The site in question asks a binder to do two kinds of chemistry at once. It runs across helices and strands, with greasy aromatic and aliphatic side chains lying among glutamate, aspartate and lysine. Covering the grease without stranding a charge is the problem.

The target was an antibiotic biosynthesis monooxygenase from Hyphomicrobiales, possibly just one domain of it: MRPFAVAVRFVLHAGQSAEFEPLIRQQAAQSLAEPGCLVFEIWQDPTRADEIFLWEVYESPEAFETHLKSDHFQRFDASVGGLVRTKSVETWNTALSFDRPESSETPDSDRSLS

The starting binder was an antibody Fv: VH: QVQLVQSGAEVKKPGSSVKVSCKASGGNFRNSIFSWVRQAPGQGLEWMGWIVPVLGRINYAQKFQGRVIITADESSNTAYMELNSLKSEDTAVYYCAKTDLFPLFLITEDSQDDSDIWGQGTMVTVSS VL: DIVLTQTPLSLPVSLGDQASISCRSSQSLQDSGGYVYFHWYLQKPGQSPKLLIYKTSNRYSGVPDRFSGSGSGTDFTLKISRVEAEDLGVYFCSQEIFLETVTFGAGTKLELK

A model of the two together, with the target as the first chain:
């Protein structure tokens, strides 16, 4: 498995976030319905009202190619072009693993029969 | 600004090979589509193929299948096109062109990104 | 395989004329395994081709509004409302099947009468 991460930043034309938001929400839902789309998150910051950040993870570069060629992506792309002033995209192809601290059991957990 | 600078003109004999380089400066090399297009003197544009470095994908036009090799070197931000078994009909200007892989479409206002960029072209002359 | 047929191949004009260039695709844009895009390029003498109109009707950055593109299905048209000297050159239509193939028309030379 070769996970493939995509970070997208939109800067919208002033005042366009209200029109953009339903479109990106629909795109996120349709992307997550793809078998190969593992993560699709939409982020905003209230102090930067016309900026939208996407964090996307696909199970492989091939899964991402399928996303790019999908009808729903192409319709989204066509529908938002006039709303977007700039776009930047970064890709990441290596996820570094880390050990999460092991969850400790509380004294109540020690009393459980399982 | 994104620029594509191609290697210099070449004169080749029939049956030999040529390898043209296309060095990208600026932009994101991995997240691009690099296409090769040629133009014989007084003629139209003819697509030869493309490479997408981040996807590891290459595609060739049917006419050039078996004679053309397109590669990319991410460490030097350079795409290459090699054409083998040259004939006089291969005399042409060879262009590289770069487009953005992430095609939410071409952004038309206030954009600093150049979404469709062509190199200056490389004249390859095959003389018998 | 998709074939693009441009007409006319040569279009003599006077400055200030309206010009119209047609491009016909051998297959409908609606039949693809991925997205199919239609573009127009201008190649001025001694220069590389430059994108003029992308996705049928969108002007690329810096392209004057006297250029307009239209069409659907198999028939596409580029119009210039008033030809200026800087518009002279060869116009190519192009059809792209995204992440698959690219096809060009033969070109239309826009030249002074």
């Amino acid at each position: 498995m070769r996970p493939f991460a995509v970070a997208v930043r939109f800067v919208l034309h002033a005042g366009q976030s209200a029109e953009f938001e339903p479109l990106i929400r629909q795109q996120a839902a349709q992307s997550l319905a793809e078998p190969g789309c593992l993560v699709f998150e939409i982020w905003q910051d209230p102090t930067r009202a016309d900026e939208i950040f996407l964090w996307e993870v696909y199970e492989s570069p091939e899964a991402f190619e399928t996303h790019l060629k999908s009808d729903h992506f192409q319709r989204f792309d066509a529908s938002v072009g006039g709303l977007v002033r700039t776009k930047s995209v970064e890709t990441w192809n290596t996820a570094l693993s880390f050990d999460r601290p092991e969850s400790s059991e509380t004294p109540d957990s020690d009393r459980s029969l399982s | 600004q994104v620029q594509l600078v191609q290697s210099g003109a070449e004169v080749k004999k029939p049956g030999s090979s040529v390898k043209v380089s296309c060095k990208a400066s600026g932009g994101n090399f991995r997240n691009s589509i690099f296409s090769w297009v040629r133009q014989a003197p007084g003629q139209g544009l003819e697509w030869m193929g493309w490479i997408v470095p981040v996807l590891g994908r290459i595609n060739y036009a049917q006419k050039f299948q078996g004679r053309v090799i397109i590669t990319a070197d991410e460490s030097s931000n350079t795409a290459y096109m090699e054409l083998n078994s040259l004939k006089s009909e291969d005399t042409a200007v060879y262009y590289c062109a770069k487009t953005d892989l992430f095609p939410l479409f071409l952004i038309t206002e206030d954009s600093q990104d150049d979404s469709d960029i062509w190199g200056q072209g490389t004249m390859v002359t095959v003389s018998s | 395989d998709i074939v693009l047929t441009q007409t006319p191949l040569s279009l003599p004009v006077s400055l200030g004329d309206q010009a119209s260039i047609s491009c016909r695709s051998s297959q409908s844009l609606q039949d693809s395994g991925g997205y199919v895009y239609f573009h127009w390029y201008l190649q001025k003498p001694g220069q590389s081709p430059k994108l003029l109109i992308y996705k049928t009707s969108n002007r690329y950055s810096g392209v004057p509004d006297r250029f307009s593109g239209s069409g659907s299905g198999t028939d596409f048209t580029l119009k210039i409302s008033r030809v200026e000297a800087e518009d002279l050159g060869v116009y190519f239509c192009s059809q792209e099947i995204f992440l698959e193939t690219v096809t060009f028309g033969a070109g239309t030379k826009l030249e002074l009468k």

Every structure and binding change here was predicted by computation, and none was measured. H: and L: mark the antibody's heavy and light chains, each numbered sequentially, while target residues have no prefix. Each round was compared with the parent sequence, the best design up to that point.

In the starting model, the long CDR-H3 loop laid H:F102 against F64, V89 and T91, and H:L104 against F10, F73, F76, D77 and K87. Salt bridges joined H:R57 to E65, L:E100 to K69 and L:K55 to D77.

Round 1 swapped L:F98E, and predicted binding went sharply down. This CDR-L3 phenylalanine had rested on L68, and the variant could not be placed reliably on the target. A charged carboxylate is probably a poor neighbour for that leucine. The parent sequence stayed.

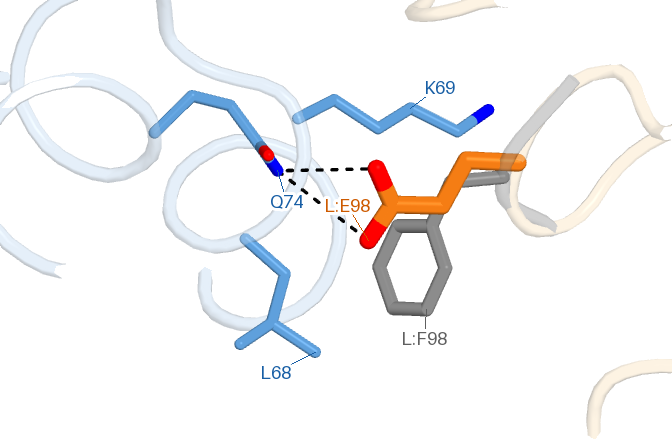
L:F98E near L68, K69 and Q74, with the old side chain in gray, the new one in orange and target residues in blue. Dashes in these pictures mark polar contacts in a single prediction; some don't hold up in repeat predictions, and the text doesn't count them.

With H:F102D in round 2, modelled binding got much worse, and the swap was dropped. No dependable pose emerged. Aspartate presumably could not replace the ring's cover over F64, V89 and T91, and would have to give up its water to sit there.

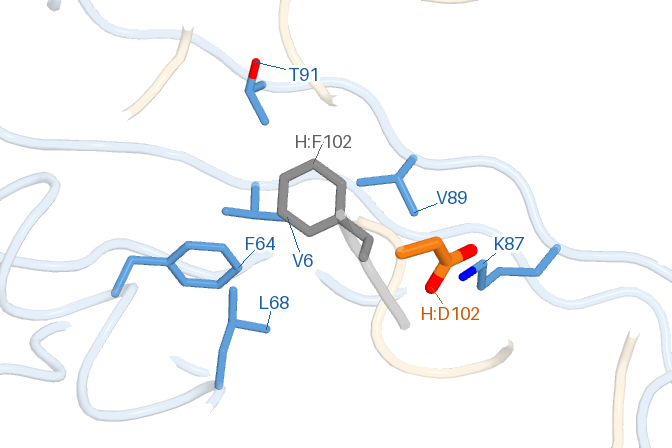
H:F102D overlaid on the earlier pose, beside F64, V89 and T91.

Round 3 paired H:S111R with L:L99P, and predicted engagement faded badly. The CDR-H3 serine had grazed R85 and T86, while the CDR-L3 leucine lay against E65. Arginine might repel R85, and proline might distort its loop, but the model gave no trustworthy complex to check. Neither was kept.

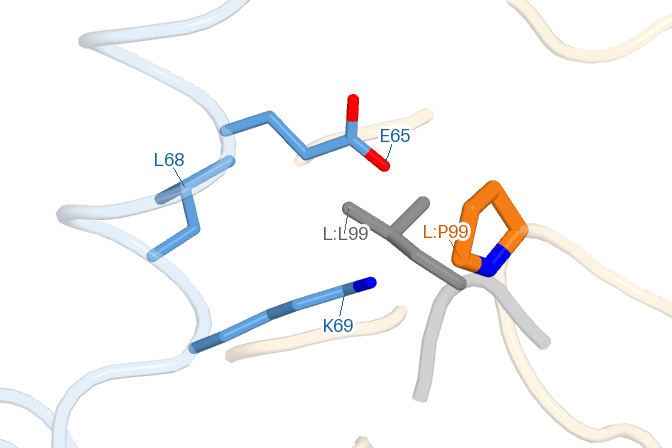
L:L99P near E65, L68 and K69.

H:N31Q and L:L99F, in round 4, made for a looser binder by prediction, and both were discarded. The CDR-H1 asparagine had hydrogen-bonded to T91. A longer amide could overshoot that partner, or the new ring could crowd E65, though the uncertain pose left both ideas open.

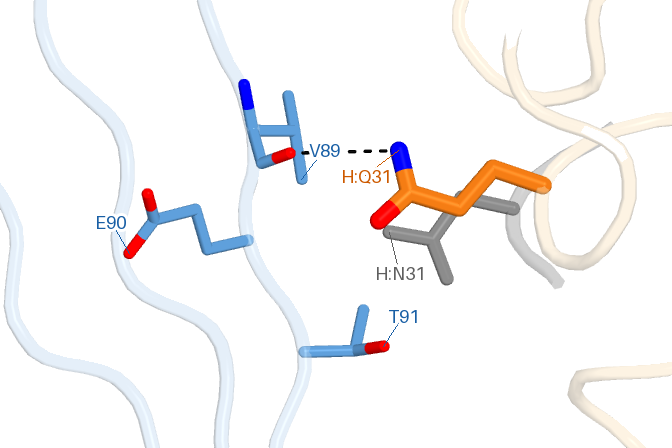
H:N31Q beside V89, E90 and T91.

Round 5 tried H:D113S, and computed binding hardly moved. This CDR-H3 position had no lasting target contact with either side chain. Elsewhere, L:E100 settled against K69 and H:L55 left P61, apparently to little net effect. The parent sequence stood.

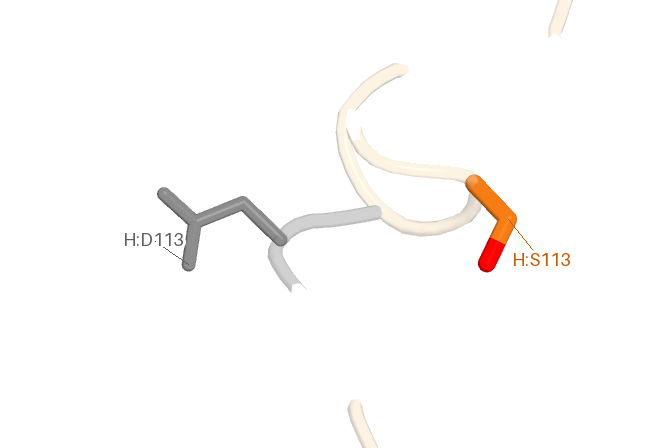
H:D113S, with the old binder laid onto the new pose and no target residue close enough to draw.

When round 6 introduced H:F102M, modelled binding got far worse and no clear pose formed. Methionine is hydrophobic, so greasiness alone did not seem enough here. Together with the aspartate result, this suggested that the patch at F64 and V89 suits a broad, rigid ring. The phenylalanine stayed.

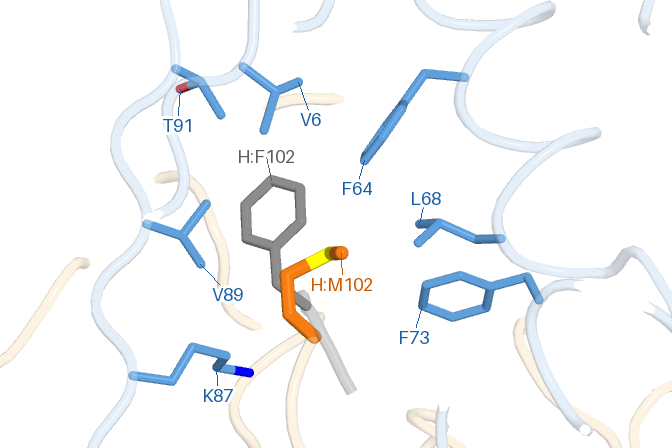
H:F102M overlaid on the earlier pose, near F64, V89 and T91.

Round 7 combined H:P103F and H:I107D in CDR-H3, and predicted engagement strengthened. The proline had brushed D77, whereas the phenylalanine found no steady partner. The aspartate came just within reach of R85, where isoleucine had held no contact. H:R57 moved against E65 and near the like-charged K69, and H:L101 left L68.

These contacts do not readily explain the gain. Removing a proline may have let the loop resettle, or the acid may have suited R85, but neither swap was tested alone. Both entered the parent sequence.

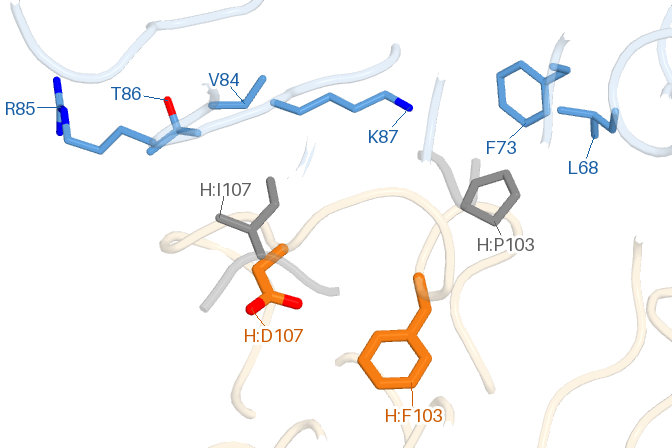
H:I107D and H:P103F, with F73, R85 and K87 among the target residues drawn.

In round 8, H:N31D with L:E96D was predicted to bind far more loosely. The asparagine had bonded to T91, while the CDR-L3 glutamate had no steady target contact. Without a reliable pose, the loss could not be assigned to either swap, and the pair was set aside.

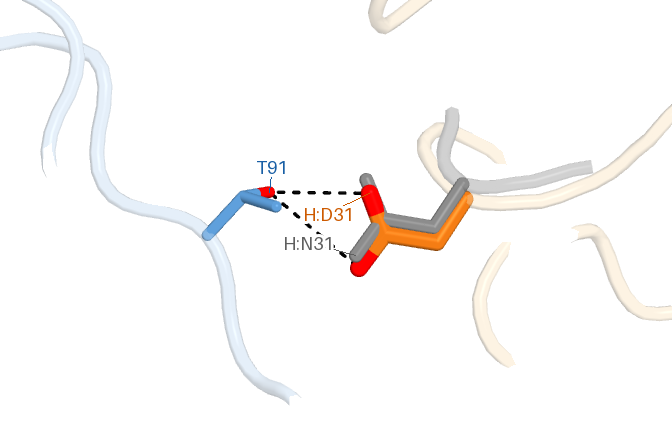
H:N31D next to T91.

Round 9 swapped H:F105I, and predicted binding went up. By then, this CDR-H3 phenylalanine lay against F73 and D77, with a backbone hydrogen bond to K87. Isoleucine kept F73 and the bond but let go of D77.

Around it, H:F102 gained a backbone bond to K87, H:L106 reached F73 and H:L55 met E65. In exchange, H:F102 and L:F98 left L68, and L:L99 left E65. The smaller, branched side chain may have let the loop seat better along the strand carrying K87. The swap was carried forward.

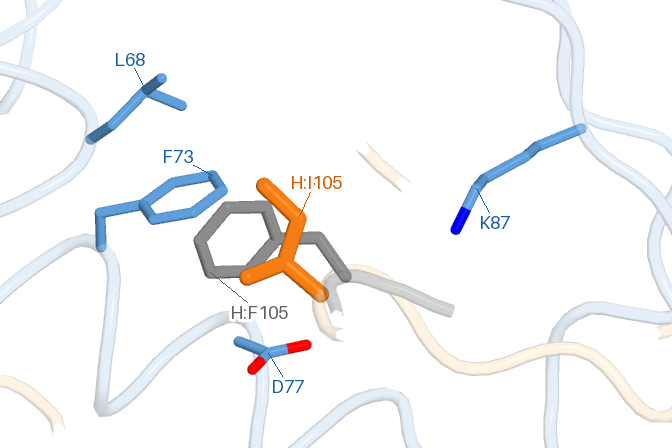
H:F105I among L68, F73, D77 and K87.

As for round 10, H:V54Y with H:R57I made modelled binding much worse, with no convincing placement. In CDR-H2, the valine had fitted against F4 and T91, and the arginine had formed a salt bridge with E65. Tyrosine may have been too large, and isoleucine cannot pair with an acid. Either could account for the drop, and neither was retained.

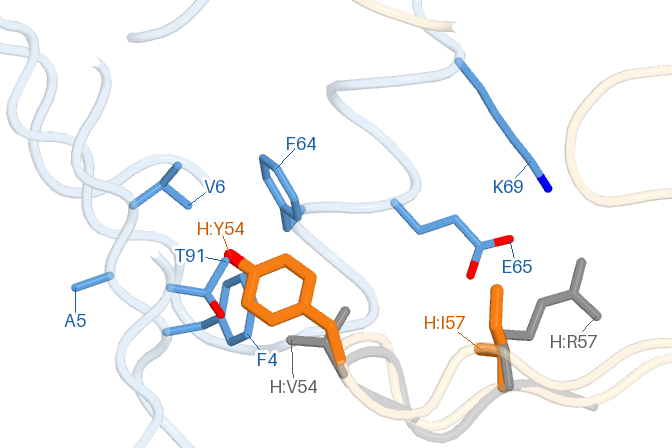
H:R57I and H:V54Y overlaid on the earlier pose, near F4, E65, K69 and T91.

Round 11 brought H:N31D together with H:S115L, and predicted engagement grew stronger. Aspartate preserved the hydrogen bond to T91 and also nestled against it, plausibly because a carboxylate readily accepts a bond from a hydroxyl. H:115, in CDR-H3, had no steady target contact before or after, so any contribution was probably indirect.

Both swaps joined the parent sequence, and the credit cannot be divided. Since aspartate was acceptable here, round 8's loss may have come from L:E96D or from the different parent sequence.

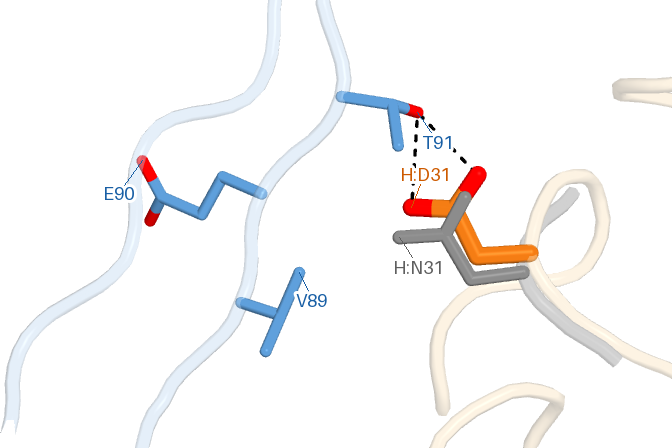
H:N31D beside V89, E90 and T91.

H:L106R and L:F98V gave round 12 a far looser binder in the model, and both were rejected. The CDR-H3 leucine had been tucked against F10, F73, F76 and K87, with backbone bonds to D77 and K87. L:F98 by then only skimmed L68 and K69. Forcing a charge among aromatic rings and beside a lysine seems the likelier cause, though no firm pose supported this.

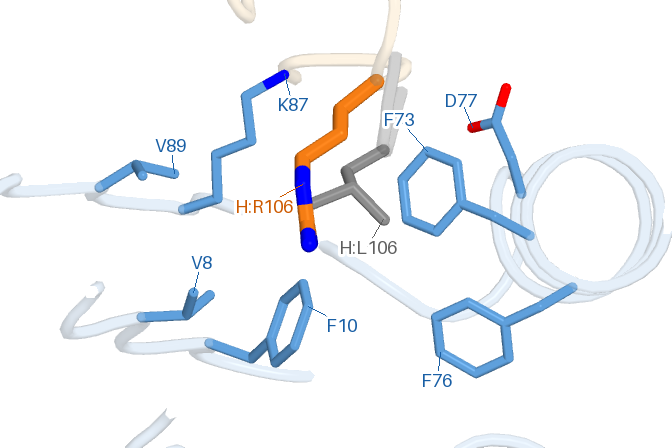
H:L106R overlaid on the earlier pose, among F10, F73, F76 and K87.

Round 13 swapped H:F102L and H:F103M, and computed binding fell steeply, leaving the pose unresolved. H:F102 had covered F64, V89 and T91 and bonded to K87 through its backbone, while H:F103 had only grazed K87. The result fitted a need for the ring at H:102, although the second swap may have contributed. Both phenylalanines remained.

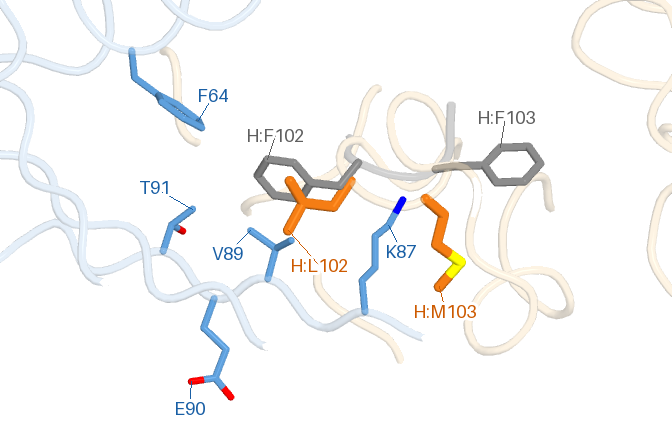
H:F102L and H:F103M overlaid on the earlier pose, near F64, K87, V89 and T91.

With H:L55D and H:L106T in round 14, predicted binding got much worse. H:L55 of CDR-H2 had leaned on P61 and E65, so aspartate would set acid against acid. Threonine, smaller and more polar than leucine, might underfill the aromatic patch around F73. The variant had no secure pose to separate these possibilities and was dropped.

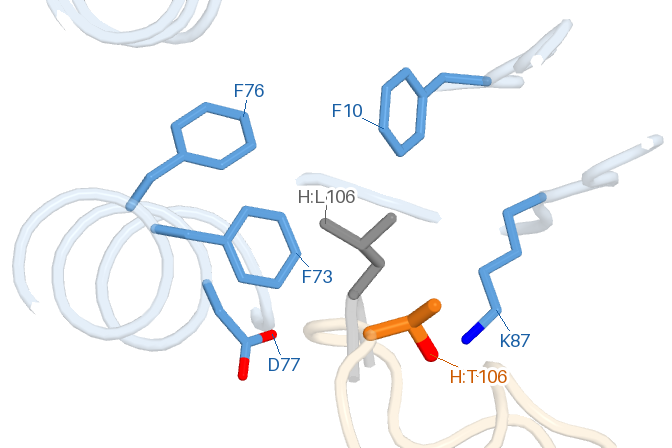
H:L106T overlaid on the earlier pose, facing F10, F73 and F76.

Round 15 put back the original ring with H:I105F, and modelled engagement weakened. Phenylalanine held F73 and the K87 backbone bond, and regained D77. However, H:F102 lost its backbone bond to K87, and H:L106 came away from F10 and F73. This mirrored round 9 and suggested that the bulkier residue costs its neighbours their fit. Isoleucine stayed.

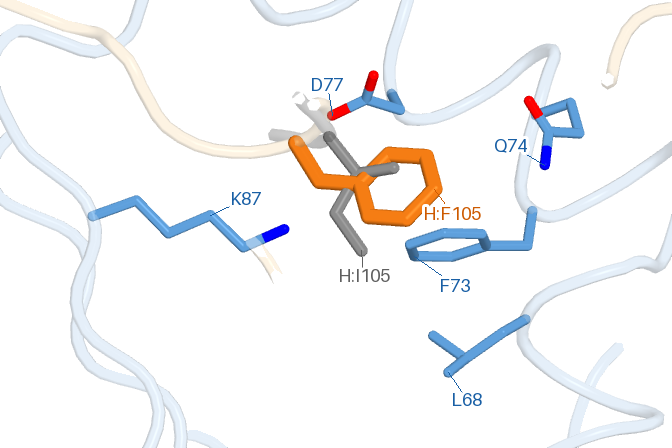
H:I105F near F73, D77 and K87.

H:D107G, in round 16, was predicted to bind about as tightly as the parent sequence. Both residues only brushed D77, G81, V84 and K87. L:L99 picked up L68, while H:L55 lost P61, H:T108 lost R85 and H:L106 lost its backbone bond to K87. The acid therefore seemed dispensable at this stage, but with nothing gained, it was left in place.

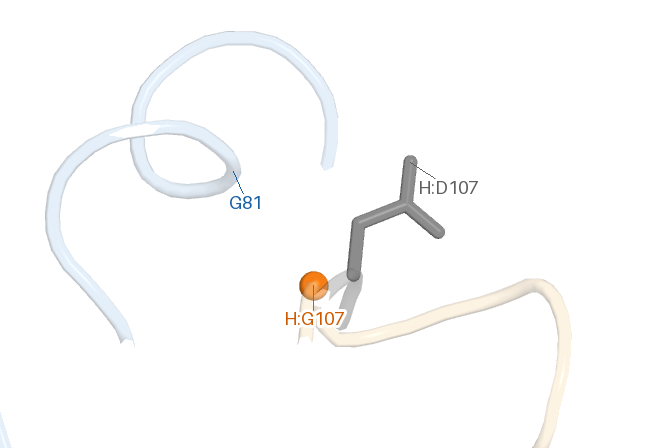
H:D107G next to G81.

Round 17 paired H:L55P with H:L106F, and predicted binding went sharply down. Proline could have bent CDR-H2 away from P61 and E65, and phenylalanine could have overfilled the space by F10, F73 and F76. No reliable complex showed which mattered, and neither swap was kept.

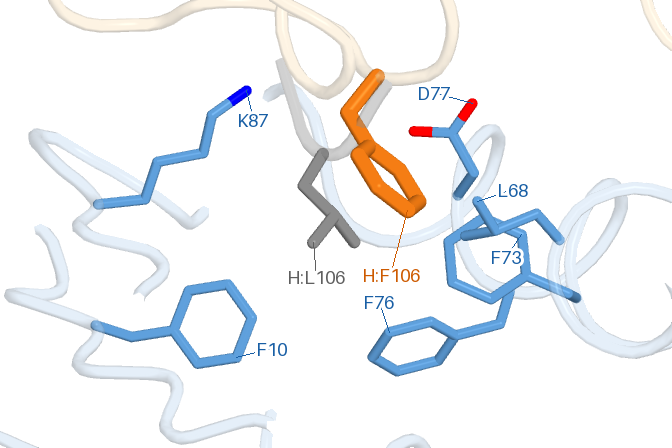
H:L106F overlaid on the earlier pose, among F10, F73, F76 and K87.

The best design overall came from round 11 and carried H:N31D, H:P103F, H:F105I, H:I107D and H:S115L. It was predicted to bind far better than the start, with moderate confidence in the modelled interface.

Its sequence was: VH: QVQLVQSGAEVKKPGSSVKVSCKASGGNFRDSIFSWVRQAPGQGLEWMGWIVPVLGRINYAQKFQGRVIITADESSNTAYMELNSLKSEDTAVYYCAKTDLFFLILDTEDSQDDLDIWGQGTMVTVSS VL: DIVLTQTPLSLPVSLGDQASISCRSSQSLQDSGGYVYFHWYLQKPGQSPKLLIYKTSNRYSGVPDRFSGSGSGTDFTLKISRVEAEDLGVYFCSQEIFLETVTFGAGTKLELK

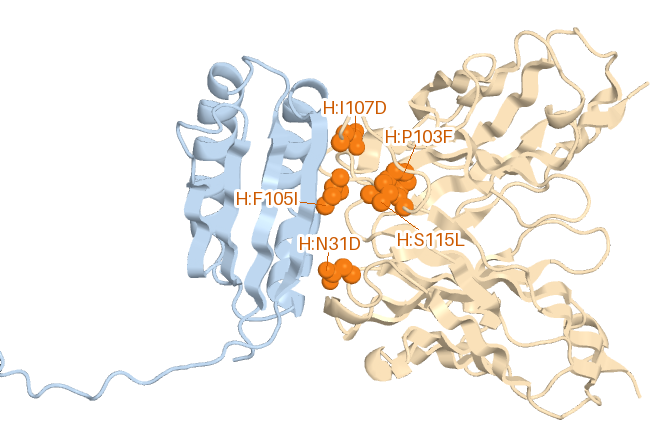
The final complex, with the target in pale blue, the binder in pale orange and side chains that differ from the start as orange spheres.

For this target, the predictions favor CDR-H3 covering the hydrophobic patches with closely fitted side chains. Against F64, V89 and T91, they favor phenylalanine at H:102. Beside F73, they prefer isoleucine to phenylalanine at H:105. Leucine at H:106 ended up on the F10, F73 and F76 patch that H:L104 had first occupied, and it was never bettered, though its replacements all came with a second swap. Backbone hydrogen bonds to K87 and D77 pinned this stretch of loop.

Around that core, the favored design kept compact hydrophobes at H:V54 and H:L55, facing F4 and P61. H:R30 and H:D31 hydrogen-bonded to T91, and opposite charges paired H:R57 with E65 and L:E100 with K69. H:107 and H:113 appeared more forgiving. The predictions argue against giving up the ring at H:102, adding bulk at H:105 and placing charges against the hydrophobic surface, and, less certainly, against resizing H:106 or putting proline into the contacting loops.